Designing an antibody against the bacterial ribonuclease P protein

How can an antibody cover a surface that mixes oily side chains with charged ones? This largely helical site on the protein component of bacterial ribonuclease P places leucines and aromatic rings alongside arginines and a glutamate. Burying nonpolar groups is generally favorable, but stripping water from a charge carries a cost.

Target sequence: MSGFSLRKDERILKGPHFKEVLTKGEKFQTGNFTVIFNPNDADKNRLGITVSKKVGNAVKRNRVKRLVREFFRLNKTQIPCCHDIVFIAKKGAASLNYFTLYEELKGFLE

Starting antibody Fv: VH: QVQLVQSGAEVKKPGASVKVSCKAFGYTFTDYYMHWVRQAPGQGLEWVGWINAGTGETNYAQKFQGRVTMTRDTSISTAYMELSRLRSDDTAVYYCARQDDTGPGADIWGQGTMVTVSS VL: DIQMTQSPSSVSASVGDRVTIACRASESIGNFLNWYQQRPGKAPQLLIYAATFLESGVPSRFSGSGSGTDFTLTINSLQPEDFATYYCQQLGYKSSTFGGGTKLEIK

Co-folded model of the target and the binder:
Amino acid sequence: MSGFSLRKDERILKGPHFKEVLTKGEKFQTGNFTVIFNPNDADKNRLGITVSKKVGNAVKRNRVKRLVREFFRLNKTQIPCCHDIVFIAKKGAASLNYFTLYEELKGFLE
Amino acid sequence: QVQLVQSGAEVKKPGASVKVSCKAFGYTFTDYYMHWVRQAPGQGLEWVGWINAGTGETNYAQKFQGRVTMTRDTSISTAYMELSRLRSDDTAVYYCARQDDTGPGADIWGQGTMVTVSS
Amino acid sequence: DIQMTQSPSSVSASVGDRVTIACRASESIGNFLNWYQQRPGKAPQLLIYAATFLESGVPSRFSGSGSGTDFTLTINSLQPEDFATYYCQQLGYKSSTFGGGTKLEIK
């Protein structure tokens, strides 16, 4: 089964660190996300995802998180290193699938 | 535990229709696309189309547009493919295969349904 | 429609050999390429997805490489159970195309 397989060291796990990216990072807008890049001193990119309740119920929100994690996992060697990267989902994100998400986000890939 | 079980073999005459079923077990049916792929005897794989089990949205290969209809019944977790105006070169094994709509791979396949079209 | 050209159409090899199978797309498909194994009389089984990612439960002797238009499936140290037909598949949102297949036969 293809599922979530990001390693622990590829995720932003701490709340204060997560908030640091939100306040200091460079922000980019897409149709269904705000994407924030903050340089890090690690040897890899790390992923954080926020999906507000306006996007939908818990099932829909978890699906949006899975979509973003899958995009990151499958394309990680093409994402410019090295940043802490936070995705903030907008309301329309619940309508995405992997292919439409890829089309929206592929501009972040080298 | 996760599996797709298809209906049995069919023998049809040219001009008839066939409806193949694919029942899903062990997962949330409405979270996946269901693809249909066929294989004529001794030949390669040919994509027929997909249905989104949750929304009912469909996409068909151009070759089958106008002859194929894909449906599903979410109450029994079953997808259907109906192919009309059959001809002898529609003789094939028809497979269903699921795809998680959050990823790009078709990971679980049904056992296949042989459809034979002969006069 | 995107055409997928798979080569060779057949390969004879011995247990322990390294085999490479190629797949070329008629236009860039990014990493939207899957590899399947099909044993005689059986449904296809997913080996590789997104060009390079190994499906759960698939032996590590299988690997995929490539992006854009040129893709490769490699089988290191062939085992008896690997004699089968292999298909690449471009899987897009609105359409999909399979390669013609490569039959891997025991020498």

Residues are numbered sequentially along each chain, not by an antibody scheme. All structures and binding outcomes here are computational estimates, and none has been measured. Each design is made from, and compared with, the best so far, called the reference, which is initially the starting antibody.

1. If light-chain Tyr49→Asn were the only difference from the reference, would binding remain the same? Prediction: No, it would decrease sharply. This framework tyrosine hydrogen-bonds to target Arg73 and rests against target Leu74. Asparagine is probably too short to do both, although the design yields no reliable bound structure to inspect.

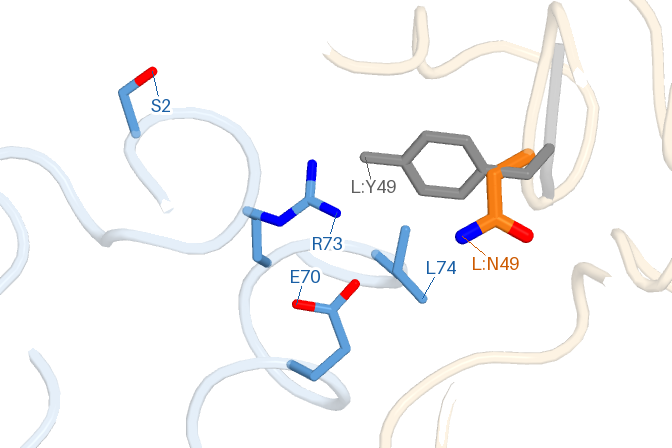
Light-chain Tyr49→Asn, with the old side chain gray, the new one orange, and target Ser2, Glu70, Arg73 and Leu74 blue. These views use one predicted model apiece and draw its polar contacts as dashes; the description keeps to bonds found in a majority of the models.

2. Compared with the reference, does the light-chain Tyr49→Phe design have improved binding? Prediction: No, binding declines. Removing the hydroxyl eliminates the hydrogen bond to target Arg73, and the remaining ring only grazes target Leu74. An aromatic ring alone appears insufficient.

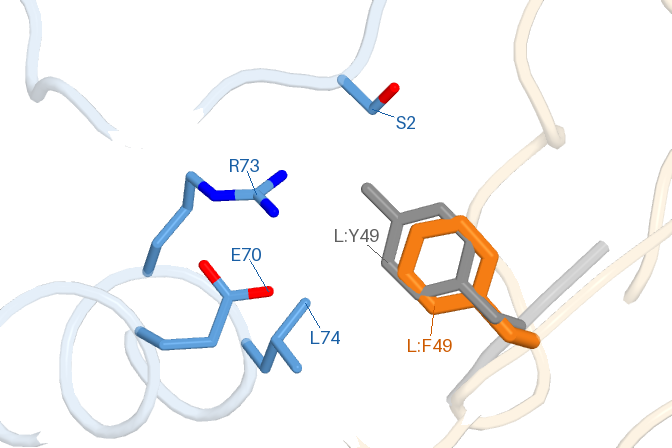
Light-chain Tyr49→Phe beside target Ser2, Glu70, Arg73 and Leu74.

3. Is binding lower or higher after light-chain Ala50→Gly? Prediction: Lower. This CDR-L2 alanine sits against target Leu74, whereas glycine makes no consistent contact. Even one methyl group seems useful for covering the leucine, and glycine may also loosen the loop.

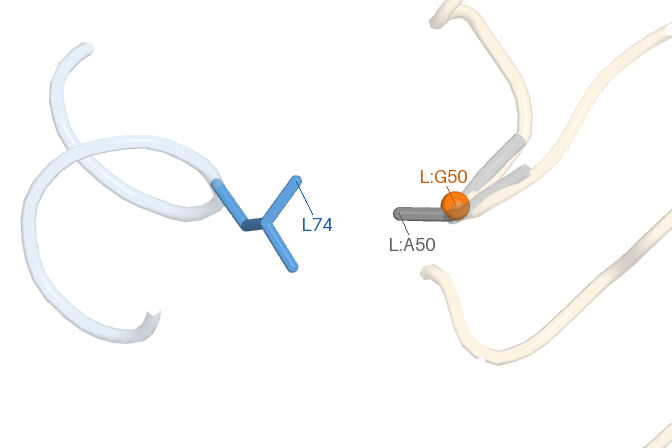
Light-chain Ala50→Gly beside target Leu74.

4. What word describes the binding consequence of light-chain Phe32→Val? Prediction: Decline, and a large one. The CDR-L1 phenylalanine nestles against an aromatic cluster of target Tyr98, Phe99 and Tyr102. The valine design cannot be placed on the target with confidence. Valine is hydrophobic too, but probably lacks the reach to span these rings.

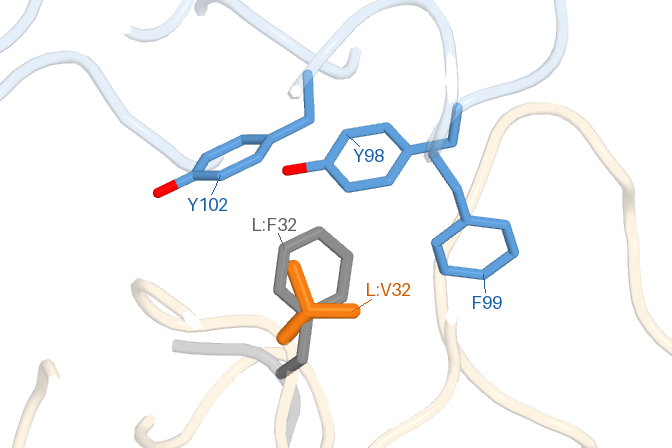
Light-chain Phe32→Val with target Tyr98, Phe99 and Tyr102.

5. After light-chain Tyr49→Asp, does the antibody attach better than before? Prediction: No, it attaches far less well. Aspartate could in principle pair with target Arg73, the tyrosine's hydrogen-bond partner, but it offers no ring to cover target Leu74. No dependable complex emerges, so blaming lost packing is an inference.

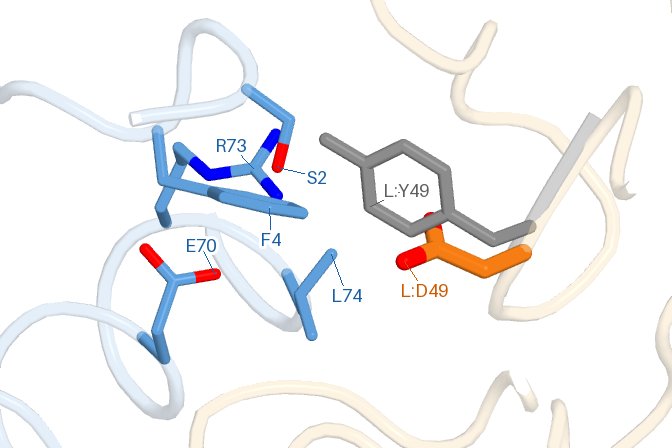
Light-chain Tyr49→Asp with target Ser2, Phe4, Glu70, Arg73 and Leu74.

6. Is light-chain Tyr93→Lys expected to enhance or reduce affinity? Prediction: It is expected to reduce it. At this CDR-L3 position, both side chains lie against target Phe99 and Thr100, so the contacts do not explain the loss. Positive charge may be unwelcome here on an already basic protein.

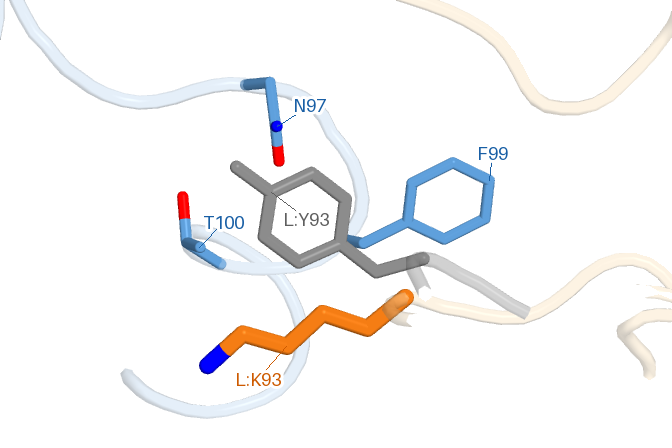
Light-chain Tyr93→Lys beside target Asn97, Phe99 and Thr100.

7. If heavy-chain Gly105→Gln were the only change, would binding remain the same? Prediction: No, it would increase. The CDR-H3 glycine has no persistent contact, while glutamine just reaches target Glu70. So light a touch may not explain the whole gain; replacing glycine could also steady the loop. This design becomes the reference.

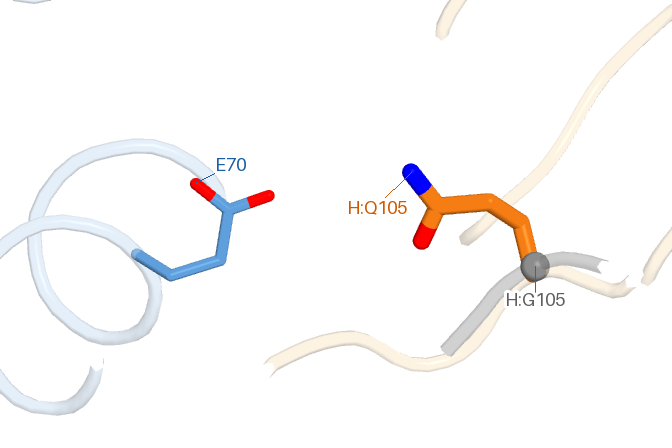
Heavy-chain Gly105→Gln beside target Glu70.

8. Compared with the reference, does combining heavy-chain Tyr33→Gln and light-chain Phe32→Ile improve binding? Prediction: No, binding declines. In CDR-H1, glutamine loses the tyrosine's hydrogen bond to target Asn97. The isoleucine keeps contact with target Phe99 and Tyr102 but misses Tyr98. Either loss could contribute.

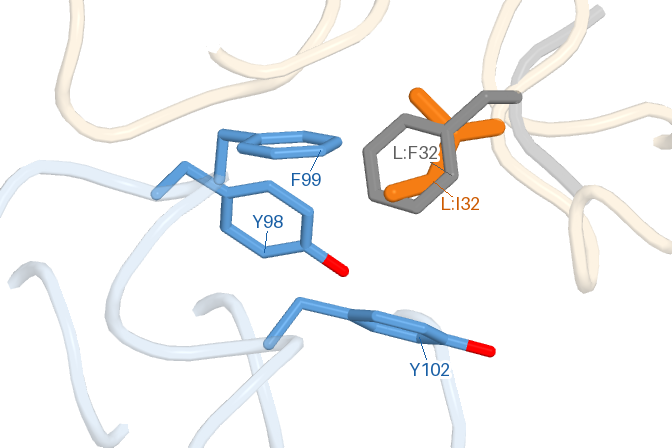
Light-chain Phe32→Ile with target Tyr98, Phe99 and Tyr102.

9. Is binding lower or higher after light-chain Asn31→Val? Prediction: Much lower. The CDR-L1 asparagine hydrogen-bonds to target Asn75, whereas valine's nonpolar side chain merely brushes target Gln78. Heavy-chain Pro104 gains contact with target Phe99, apparently too little to offset the lost polar pairing.

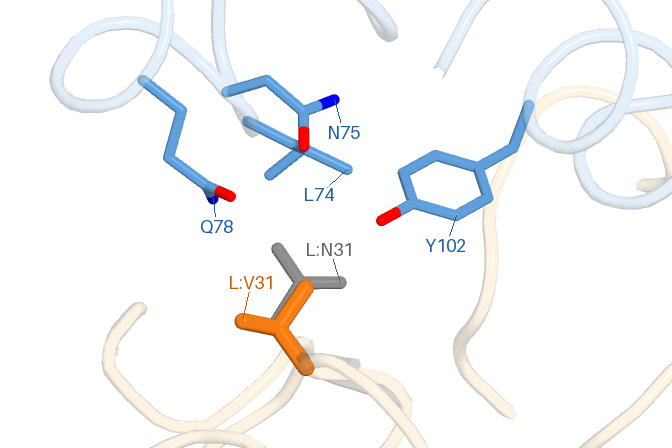
Light-chain Asn31→Val with target Leu74, Asn75, Gln78 and Tyr102.

10. What word sums up heavy-chain Gln105→Pro together with light-chain Asn31→Lys? Prediction: Decline, by a wide margin. In the reference, the glutamine skims target Glu70 and the asparagine bonds to target Asn75; where their replacements sit is uncertain. Proline might distort CDR-H3, or lysine might substitute poorly for a short amide, but their effects cannot be separated.

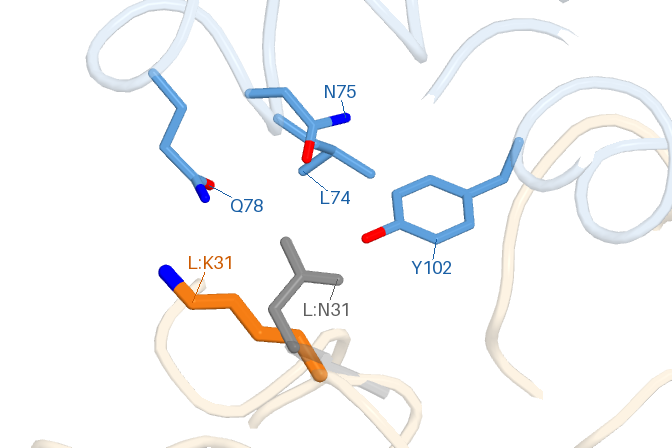
Light-chain Asn31→Lys with target Leu74, Asn75, Gln78 and Tyr102.

11. With heavy-chain Gln99→Phe and light-chain Tyr49→Asp, does the antibody attach better? Prediction: No, it attaches far less well. The mutations replace a CDR-H3 glutamine that lies against target Phe99 and the tyrosine that engages target Arg73 and Leu74. No trustworthy arrangement results. The aspartate alone is damaging in design 5, so this says little about the phenylalanine.

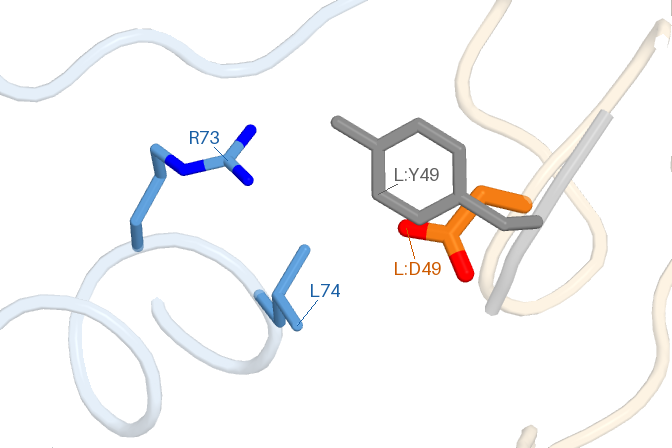
Light-chain Tyr49→Asp, overlaid on the reference structure, with target Arg73 and Leu74.

12. Is heavy-chain Gly103→Lys plus light-chain Tyr93→Asp expected to enhance or reduce affinity? Prediction: It is expected to enhance it. The CDR-H3 glycine only grazes target Glu70 and Tyr98, while lysine settles against the oppositely charged Glu70, though near positive target Arg73. The aspartate retains the hydrogen bond to target Asn97 that tyrosine makes in the reference, and the contact with target Phe99, but loses packing against Asn97 and Thr100. Elsewhere, heavy-chain Pro104 takes over from heavy-chain Gln99 against target Phe99, and heavy-chain Thr102 loses its hydrogen bond to target Arg66. Better charge matching is plausible, but neither mutation can take sole credit. Both enter the reference.

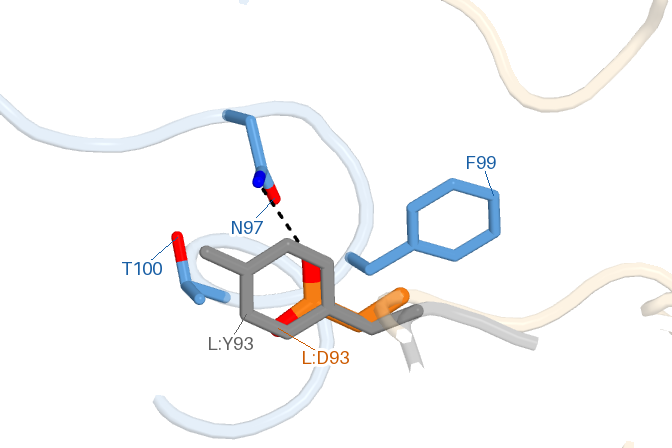
Light-chain Tyr93→Asp beside target Asn97, Phe99 and Thr100.

13. If light-chain Tyr49→Asp were the only difference from this reference, would binding remain the same? Prediction: No, it would fall steeply. Here aspartate forms a salt bridge with target Arg73, but it gives up the tyrosine's packing against target Arg73 and Leu74 and approaches negative target Glu70. The ion pair apparently cannot repay the lost packing and added repulsion. Heavy-chain Asp101 also gains contact with target Asn97, without rescuing the design.

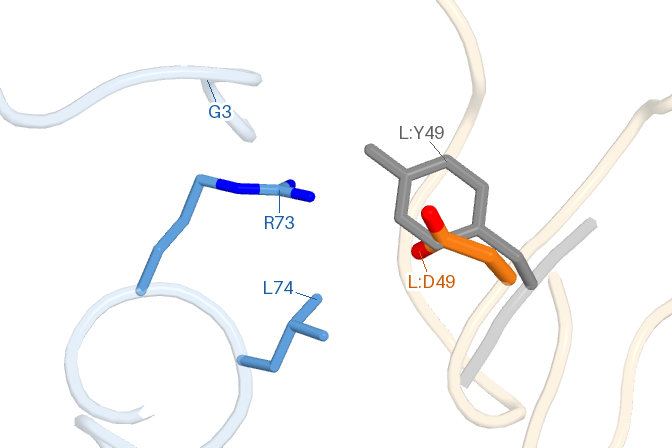
Light-chain Tyr49→Asp with target Gly3, Arg73 and Leu74.

14. Compared with the reference, does the heavy-chain Pro104→Tyr design have improved binding? Prediction: No, binding declines greatly. Both residues meet target Leu74, Tyr98 and Phe99, so the contacts leave this unexplained. Proline's compact, rigid ring may hold CDR-H3 in a shape that tyrosine cannot maintain.

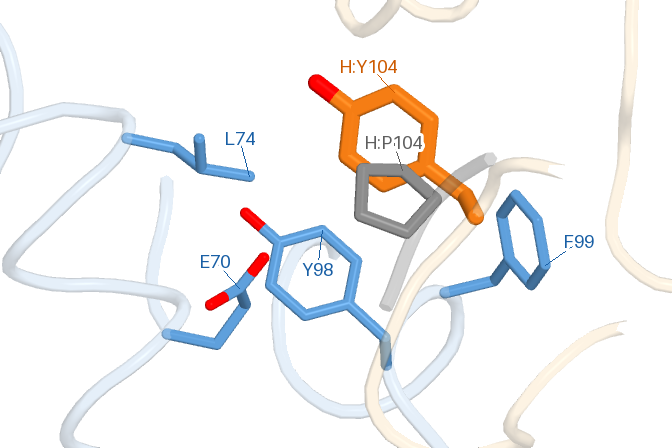
Heavy-chain Pro104→Tyr with target Glu70, Leu74, Tyr98 and Phe99.

15. Is binding lower or higher after heavy-chain Tyr33→Asp? Prediction: Neither; essentially the same. The hydrogen bond to target Asn97 disappears, while heavy-chain Asp101 gains contact with that residue. The bond may be dispensable, or the new contact may compensate. The reference keeps its tyrosine.

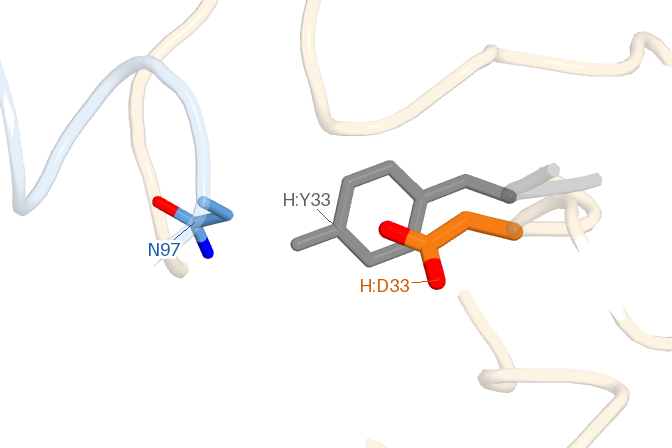
Heavy-chain Tyr33→Asp beside target Asn97.

16. What word describes the binding consequence of heavy-chain Asp101→Thr? Prediction: Improvement. This CDR-H3 position trades a salt bridge with target Arg63 for a hydrogen bond, keeping its backbone-to-backbone bond with target Tyr98. Heavy-chain Lys103 also no longer sits close to target Arg73. Threonine may cost less to bury than aspartate, and reduced repulsion could help. The mutation is kept.

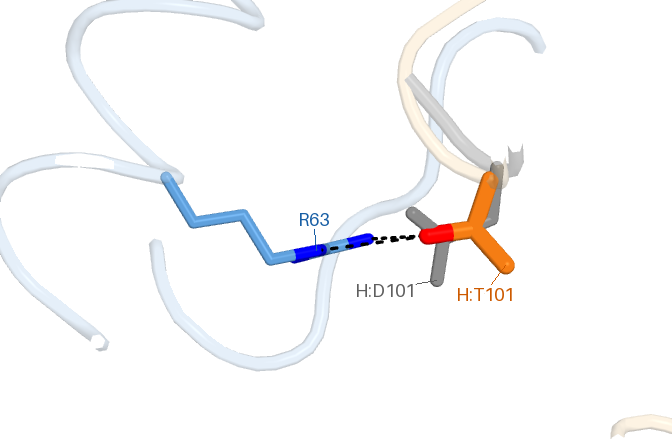
Heavy-chain Asp101→Thr beside target Arg63.

Design 16 is the best overall, carrying heavy-chain Asp101→Thr, Gly103→Lys and Gly105→Gln with light-chain Tyr93→Asp. It is predicted to bind far better than the starting antibody, and its interface is modelled with confidence.

Final sequence: VH: QVQLVQSGAEVKKPGASVKVSCKAFGYTFTDYYMHWVRQAPGQGLEWVGWINAGTGETNYAQKFQGRVTMTRDTSISTAYMELSRLRSDDTAVYYCARQDTTKPQADIWGQGTMVTVSS VL: DIQMTQSPSSVSASVGDRVTIACRASESIGNFLNWYQQRPGKAPQLLIYAATFLESGVPSRFSGSGSGTDFTLTINSLQPEDFATYYCQQLGDKSSTFGGGTKLEIK

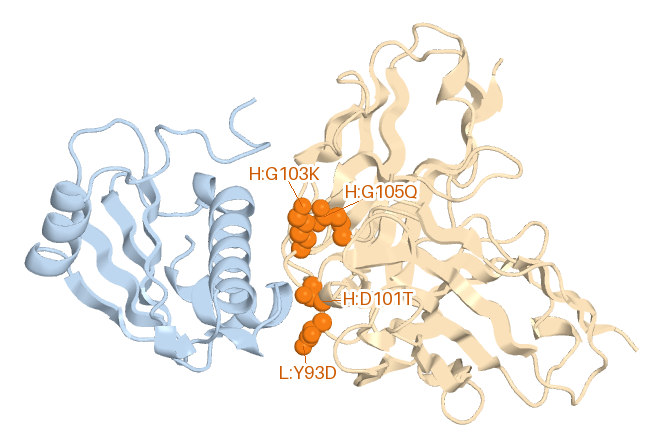
The final complex, with the target pale blue, the antibody pale orange, and side chains that differ from the start as orange spheres.

What does this target want from a binder? The predictions favor close coverage of its hydrophobic residues. Light-chain Tyr49, Ala50 and the untested Phe53 surround target Leu74, with the tyrosine also bonding to target Arg73. Light-chain Phe32 supplies a broad ring for target Tyr98, Phe99 and Tyr102, and heavy-chain Pro104 bridges the two patches.

Around that core, they favor a small, neutral hydrogen-bonding residue at heavy-chain 101, glutamine over glycine at heavy-chain 105, and heavy-chain Lys103 together with light-chain Asp93. Light-chain Asn31 is preferred to valine, although its bond to target Asn75 is not among the final contacts, and heavy-chain 33 tolerates aspartate. The predictions argue against shrinking light-chain 32, 49 or 50, placing lysine at light-chain 93, replacing heavy-chain Pro104 with a bulky tyrosine, or sacrificing coverage of target Leu74 for a salt bridge.